Q: How can a helical minibinder grip a surface where small alanines and glycines lie among larger greasy side chains and charges of both signs? That is the problem posed by this site on a putative bacterial quinol monooxygenase.

The target sequence is: MSEPSPNSTRQPDETFWRIEVEILPGKLEEFRALVRELIVSSRQEPGTLDYDWYFNANDTICHTYERYRNSEAVIAHATTFGATFAERFSQACRQIGLDVYGSPNEKATAILDAYNPRYFALRDGFHNSI

The starting binder is: GESRRERRERRRGERLAREVRGVLRNQPSASDEEFDYYIDRAERYLRDNEGDPELRAFFLFALAQLRSIRRRRSQ

Structure prediction before any mutation:
Amino acid sequence: MSEPSPNSTRQPDETFWRIEVEILPGKLEEFRALVRELIVSSRQEPGTLDYDWYFNANDTICHTYERYRNSEAVIAHATTFGATFAERFSQACRQIGLDVYGSPNEKATAILDAYNPRYFALRDGFHNSI
Amino acid sequence: GESRRERRERRRGERLAREVRGVLRNQPSASDEEFDYYIDRAERYLRDNEGDPELRAFFLFALAQLRSIRRRRSQ
């Protein structure tokens, strides 16, 4: 006897990305405080599915993993980030790169292009619900 | 829908956004004066236009980047 899987919600324009940043010298405490504020803000966004911040061993390089339900979620997060956090973020760290995975629409890519991303479209694979 | 004035302003904003993307894409080729120019243009756009949320989001992101790069060039 089998039950239907509830995991049918992956949208065709689900998007995730990784930002790599260097934390500026003397700015670690400021950066950590800003990350806590970003997490509080992003937790309120219904389309922000994952929002994780990874630090290297000596806390000089940070990577994110950010997953968004669809292009509308990307735009919503980017709008809040731009209005509230982007200038402060730029004063605490330097962007090294942005890699974007998925197929965000033209409106979302128009915004993300301010950060010169590399885009990688899904060719093959699968997704298991957790 | 969109009035004739609103279309002209949106198209002007889209042209500015393309220019700013070009500068950000080719940073070593851009002069300090070009950065100062586009910082000013982005600030004016955000002050003067409320009507296109995607362009506004772009300019908020872009302005932060332009200012950050410009600060590093001054040091």

A: It has to match both shape and charge along a mostly helical patch. Every structure and outcome here is computed, and no binding has been measured. Mutations always belong to the binder, and target residues are identified as such.

Q: What does E54->P + R71->K do? In the binder's third helix, E54 touches target I111 and forms a salt bridge with target K107, while R71 pairs with target E87 and hydrogen-bonds to target S90.

A: The modelled interface deteriorates. P54 only grazes target I111, and K71 finds no lasting partner. Losing salt bridges at both ends of the helix probably contributes.

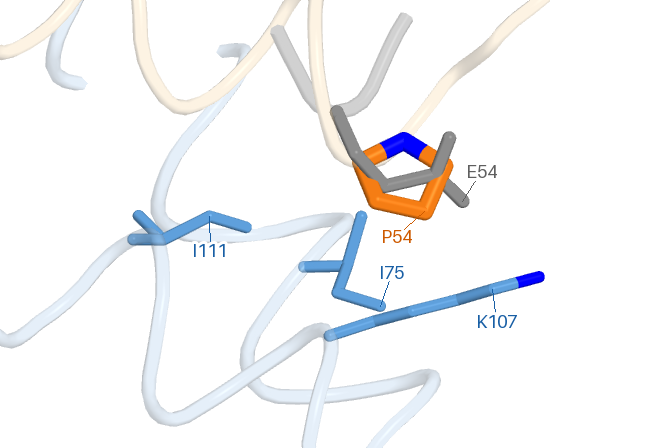
E54->P is shown near target I75, K107 and I111, with the old side chain gray, the new one orange and target residues blue. These views use one predicted model apiece and draw its polar contacts as dashes; the description keeps to bonds found in a majority of the models.

Q: And A57->F + R71->S? A57, also in the third helix, rests against target I111, and R71 holds target E87 and S90.

A: The predicted loss is large, with no reliable placement of the binder. Phenylalanine may be too bulky here, and serine cannot replace arginine's charge or reach.

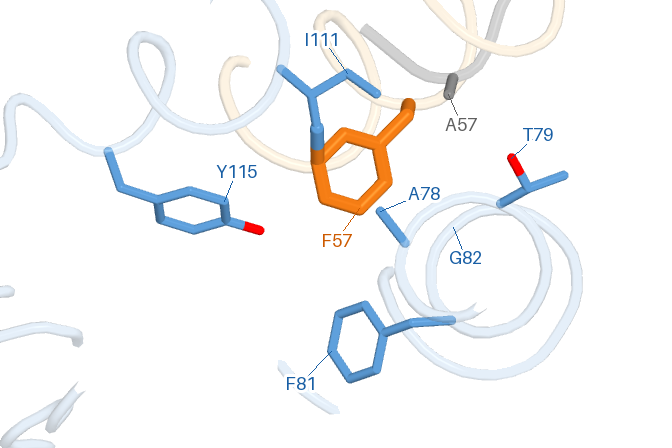
A57->F is shown with target A78, F81, I111 and Y115.

Q: What about S68->D + R71->A? S68 brushes target S90, a turn away from R71 and its bridge to target E87.

A: This candidate underperforms badly in silico, and its pose is uncertain. Removing a positive charge and adding a negative one near target E87 could turn attraction into repulsion.

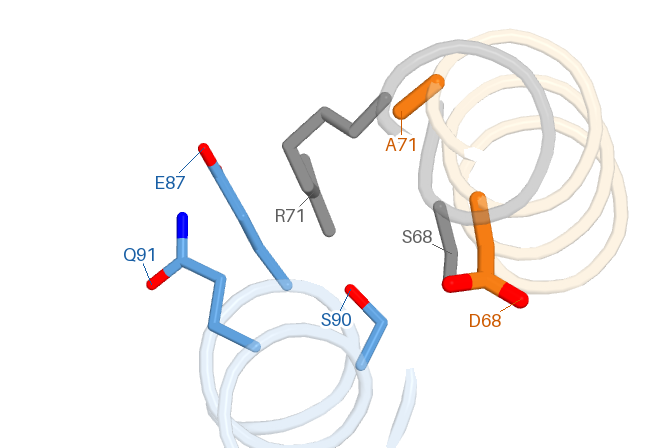
S68->D + R71->A is shown with target E87, S90 and Q91.

Q: How does L24->E + L60->F fare? L24, in the first helix, lies against target A114, and L60 covers target G82 and A83.

A: The modelled interaction gets weaker. F60 reaches the same partners as leucine, but E24 scarcely meets target A114, and binder R21 loses its hydrogen bond to the backbone of target A110. The first helix may sit less snugly.

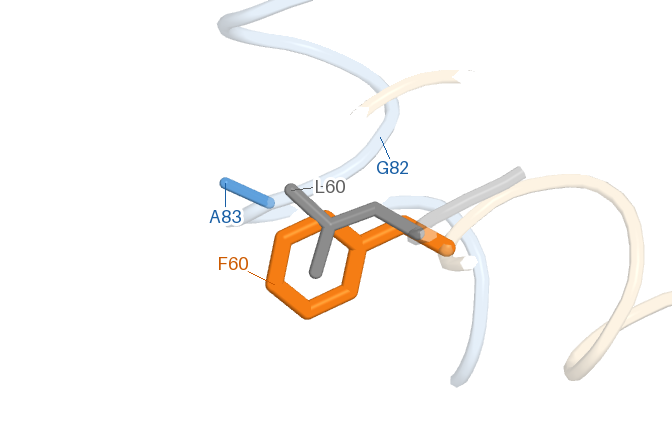
L60->F is shown with target G82 and A83.

Q: What comes of R25->T + A64->K? R25 skims target N116, and A64 sits against target A86.

A: The predicted effect is strongly negative, and no dependable complex emerges. A long, charged lysine may not fit where a methyl group meets the target helix, though the mutations cannot be separated.

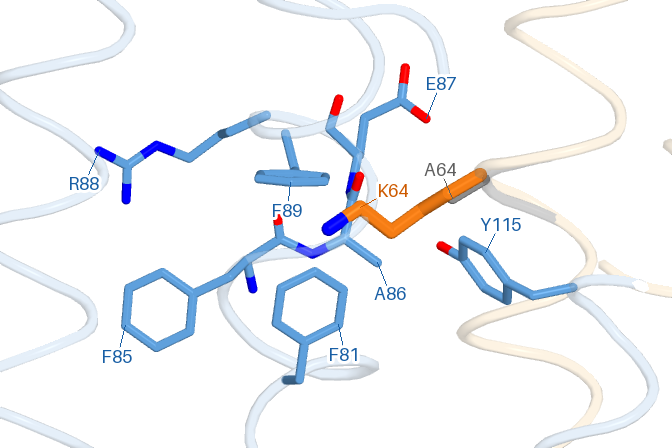
A64->K, overlaid on the earlier pose, is shown with target A86, E87 and F89.

Q: And F58->G + F61->K? F58 contacts target I111 and A114, while F61 nestles among target A78, F81, G82, I111 and Y115.

A: The modelled interface deteriorates sharply, leaving the binder's position unresolved. Glycine removes a ring and favors helices poorly, while lysine likely pushes charge into a greasy patch.

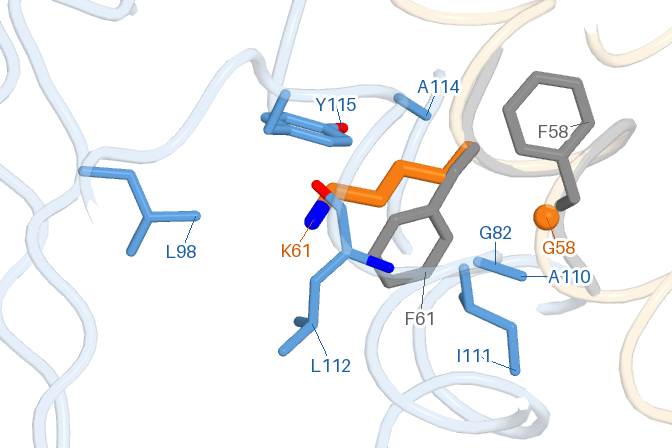
F58->G + F61->K, overlaid on the earlier pose, is shown with target G82, I111, A114 and Y115.

Q: What about L24->M + A57->D + R67->H + R72->M? The original residues meet target A114, I111, E87 and R94 respectively, R67 through a salt bridge.

A: They bring a large predicted loss and no trustworthy pose. Aspartate beside target I111 is one suspect, and mostly neutral histidine opposite target E87 is another.

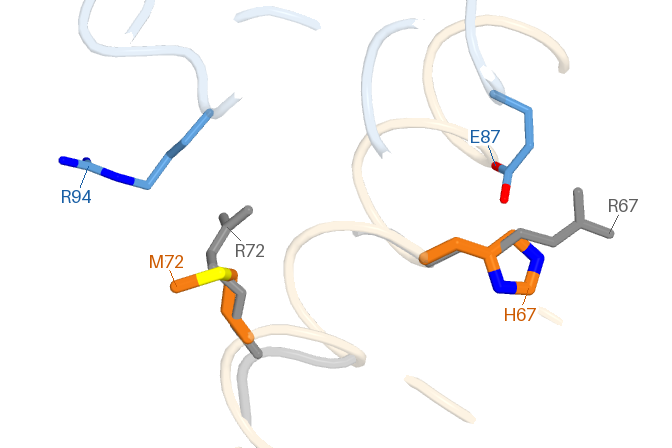
R67->H + R72->M, overlaid on the earlier pose, is shown with target E87 and R94.

Q: How does L24->S + E54->K + Q65->I + R67->H do? L24 touches target A114, and E54 and R67 pair with target K107 and E87. Q65 hydrogen-bonds to target Q95 and leans on target Y115.

A: The modelled interaction gets much weaker, with no clear docking arrangement. Lysine would face a like charge, and isoleucine has no polar tip, so several polar links probably go together.

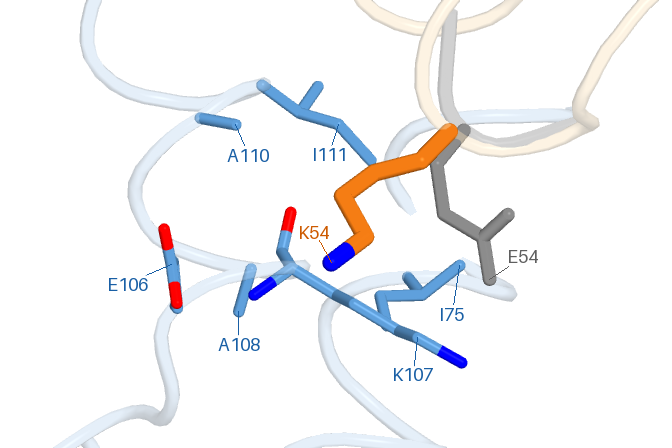
E54->K, overlaid on the earlier pose, is shown with target E106, K107 and I111.

Q: And R21->Q + L24->R? R21 bonds to the backbone of target A110 and lies along target D113, and L24 covers target A114.

A: The candidate underperforms by a wide margin in silico, and the binding geometry is doubtful. Moving the positive charge from beside an aspartate to opposite an alanine may suit neither spot.

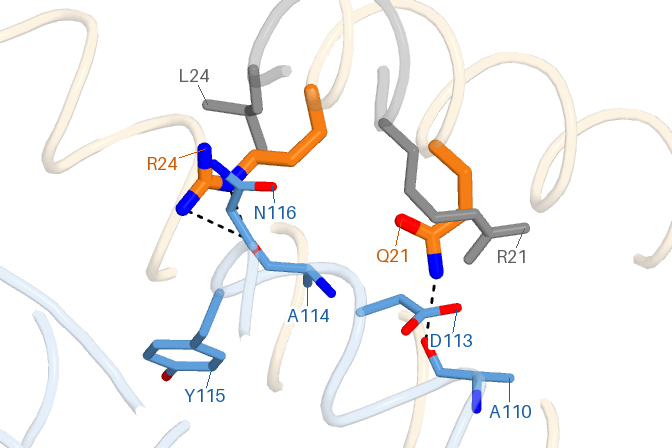
R21->Q + L24->R is shown with target A110, D113, A114 and N116.

Q: What does L24->M + F58->Y + F61->Y + R72->K do? L24 and both phenylalanines meet the target's nonpolar patch around I111 and A114, and R72 touches target R94.

A: The predicted effect is heavily negative, without a credible pose. Although the mutations look conservative, tyrosine's hydroxyl needs room and a polar partner, which this patch may not supply.

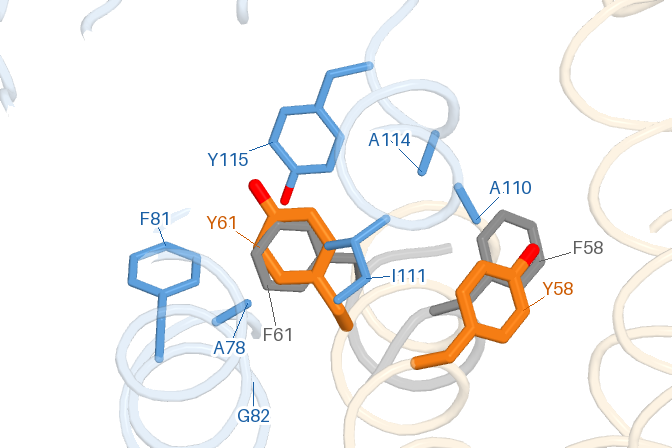
F58->Y + F61->Y is shown with target F81, I111, A114 and Y115.

Q: What about A57->V + Q65->R? A57 touches target I111, and Q65 engages target Q95 and Y115.

A: The modelled interface improves, making this the current lead. V57 now reaches target A78 and T79 too, apparently filling space without phenylalanine's bulk. R65 keeps glutamine's partners and adds hydrogen bonds to target N116 and the backbone of target A114, while binder S68 bonds to the backbone of target S90. These additions seem to outweigh binder R21 and L24 slipping from target A110 and A114.

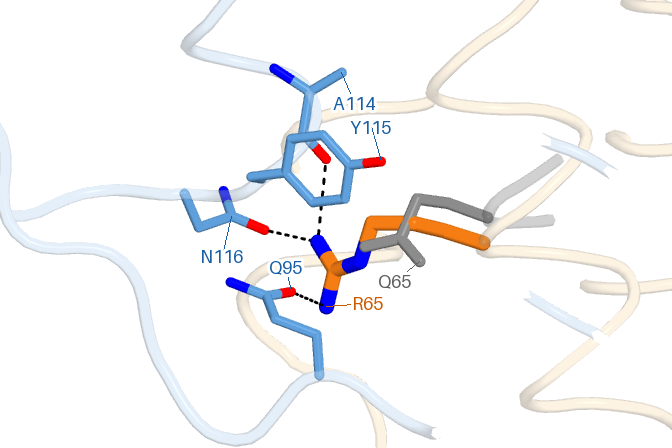
Q65->R is shown with target Q95, A114, Y115 and N116.

Q: How does P53->V + L60->Q compare with that lead? P53 has no persistent target contact, and L60 rests on target G82.

A: It gives a predicted gain and becomes the current lead. V53 only brushes target T79. Q60 still covers target G82 and hydrogen-bonds to the backbone of target A83. Small target residues leave backbone accessible, which plausibly favors an amide over leucine or phenylalanine.

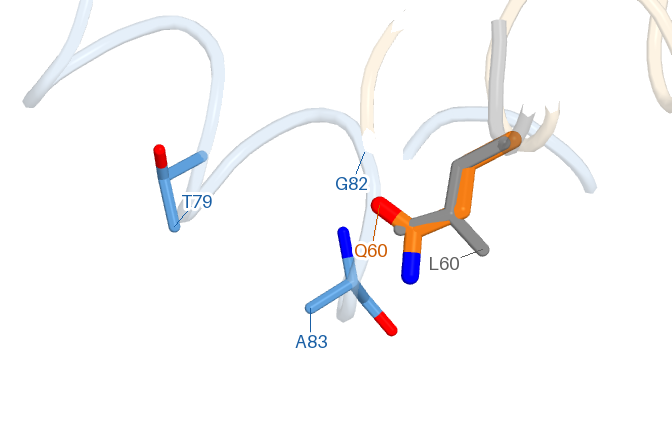
L60->Q is shown with target T79, G82 and A83.

Q: And R4->P + G22->D + F61->L + R72->E? R4 and G22, in the first helix, have no regular target partners. F61 spans target A78, F81, G82, I111, A114 and Y115, and R72 lies against target R94.

A: This outperforms the current lead in silico and replaces it. E72 forms a salt bridge with target R94, a likely benefit, and binder R71 gains a bond to the backbone of target S90. L61 keeps only target F81, A114 and Y115, so leucine may be merely tolerated. P4 and D22 stay off the interface, and contacts cannot explain any part they play.

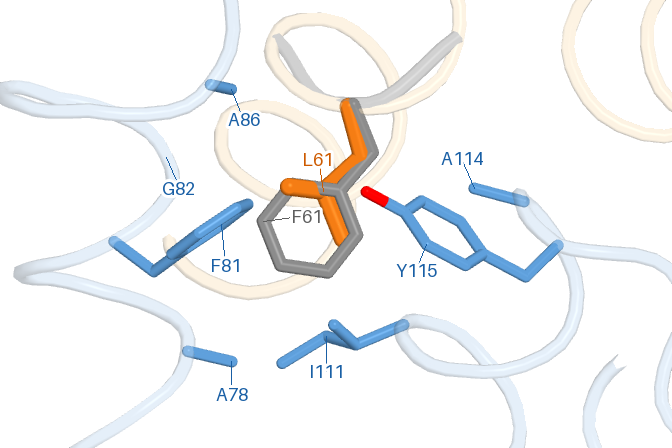
F61->L is shown with target F81, I111, A114 and Y115.

Q: What comes of L24->T + A64->L? L24 now only skims target A114 and N116. A64 touches target A86, and its backbone hydrogen-bonds to target S90.

A: The predicted effect is negative, so the current lead stays. T24 bonds to target N116, and L64 contacts target A86 and E87. However, the backbone bond at 64 goes, and binder Q60, L61 and R67 lose their links to target A83, A114 and E87 respectively. Leucine may wedge the helices apart.

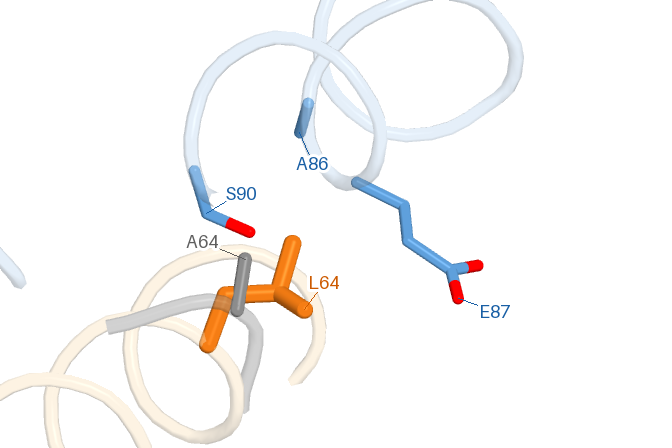
A64->L is shown with target A86, E87 and S90.

Q: What about F58->I + L61->D? F58 lies against target D113 and A114, and L61 against target F81, A114 and Y115.

A: The modelled interaction gets far weaker, and the binder cannot be placed with confidence. Burying aspartate among nonpolar groups is probably costly, and isoleucine may not cover what the ring does.

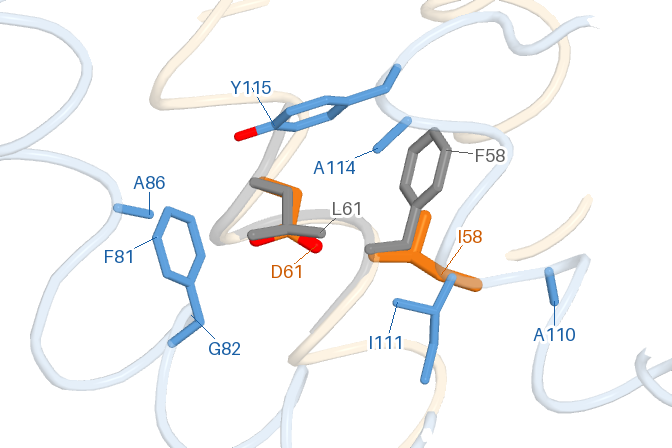
F58->I + L61->D, overlaid on the earlier pose, is shown with target F81, I111, A114 and Y115.

Q: And E54->V + L61->F + A64->L + E72->R? E54 touches target K107 and I111, L61 sits by target F81, A114 and Y115, A64 meets target A86 and S90, and E72 pairs with target R94.

A: The result is a predicted loss. V54 keeps the same neighbors and F61 spreads more widely, but R72 puts a like charge beside target R94. With L64 present, binder Q60 again loses its bond to target A83, and binder R21 and F58 also shed contacts. Repulsion and crowding likely outweigh the added packing.

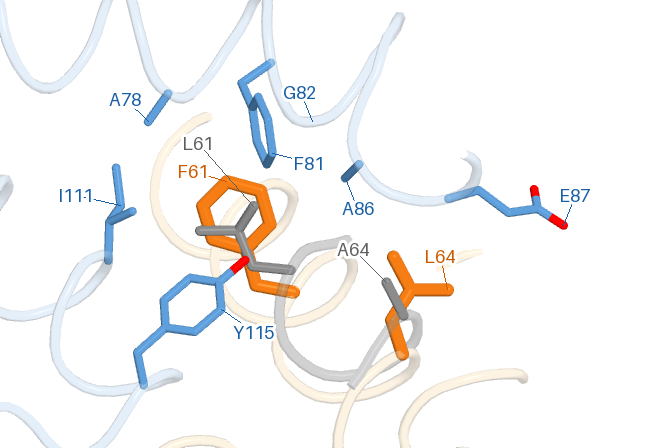
L61->F + A64->L is shown with target F81, A86, E87 and Y115.

Q: Which design is best overall?

A: The one carrying R4->P + G22->D + P53->V + A57->V + L60->Q + F61->L + Q65->R + R72->E. It far outperforms the start in silico, and its interface is confidently predicted.

Its sequence is: GESPRERRERRRGERLAREVRDVLRNQPSASDEEFDYYIDRAERYLRDNEGDVELRVFFQLALARLRSIRRERSQ

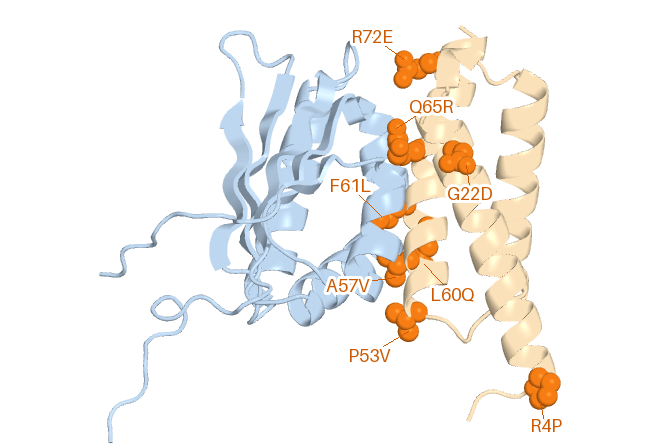
The whole final complex is shown with the target pale blue, the binder pale orange and side chains that differ from the start as orange spheres.

Q: What does this target want from a binder?

A: The predictions favor a third helix with a nonpolar center and well-matched polar edges, though no mutation is tested alone. The binder's center takes valine at 57, phenylalanine at 58, and leucine or phenylalanine at 61, facing the target patch around F81, I111, A114 and Y115. Position 64 appears to need a small side chain against target A86.

Around that center, binder Q60, R65, S68 and R71 hydrogen-bond to target backbone, with R65 also reaching target Q95 and N116. Binder R21, R67 and E72 complement the charges of target D113, E87 and R94, and binder E54 lies against target K107 and I111.

The predictions argue against charge in the binder's nonpolar center, tyrosines at 58 and 61, large side chains at 57 or 64, giving up the arginines at 67 and 71, and like charges opposite target E87, R94 or K107.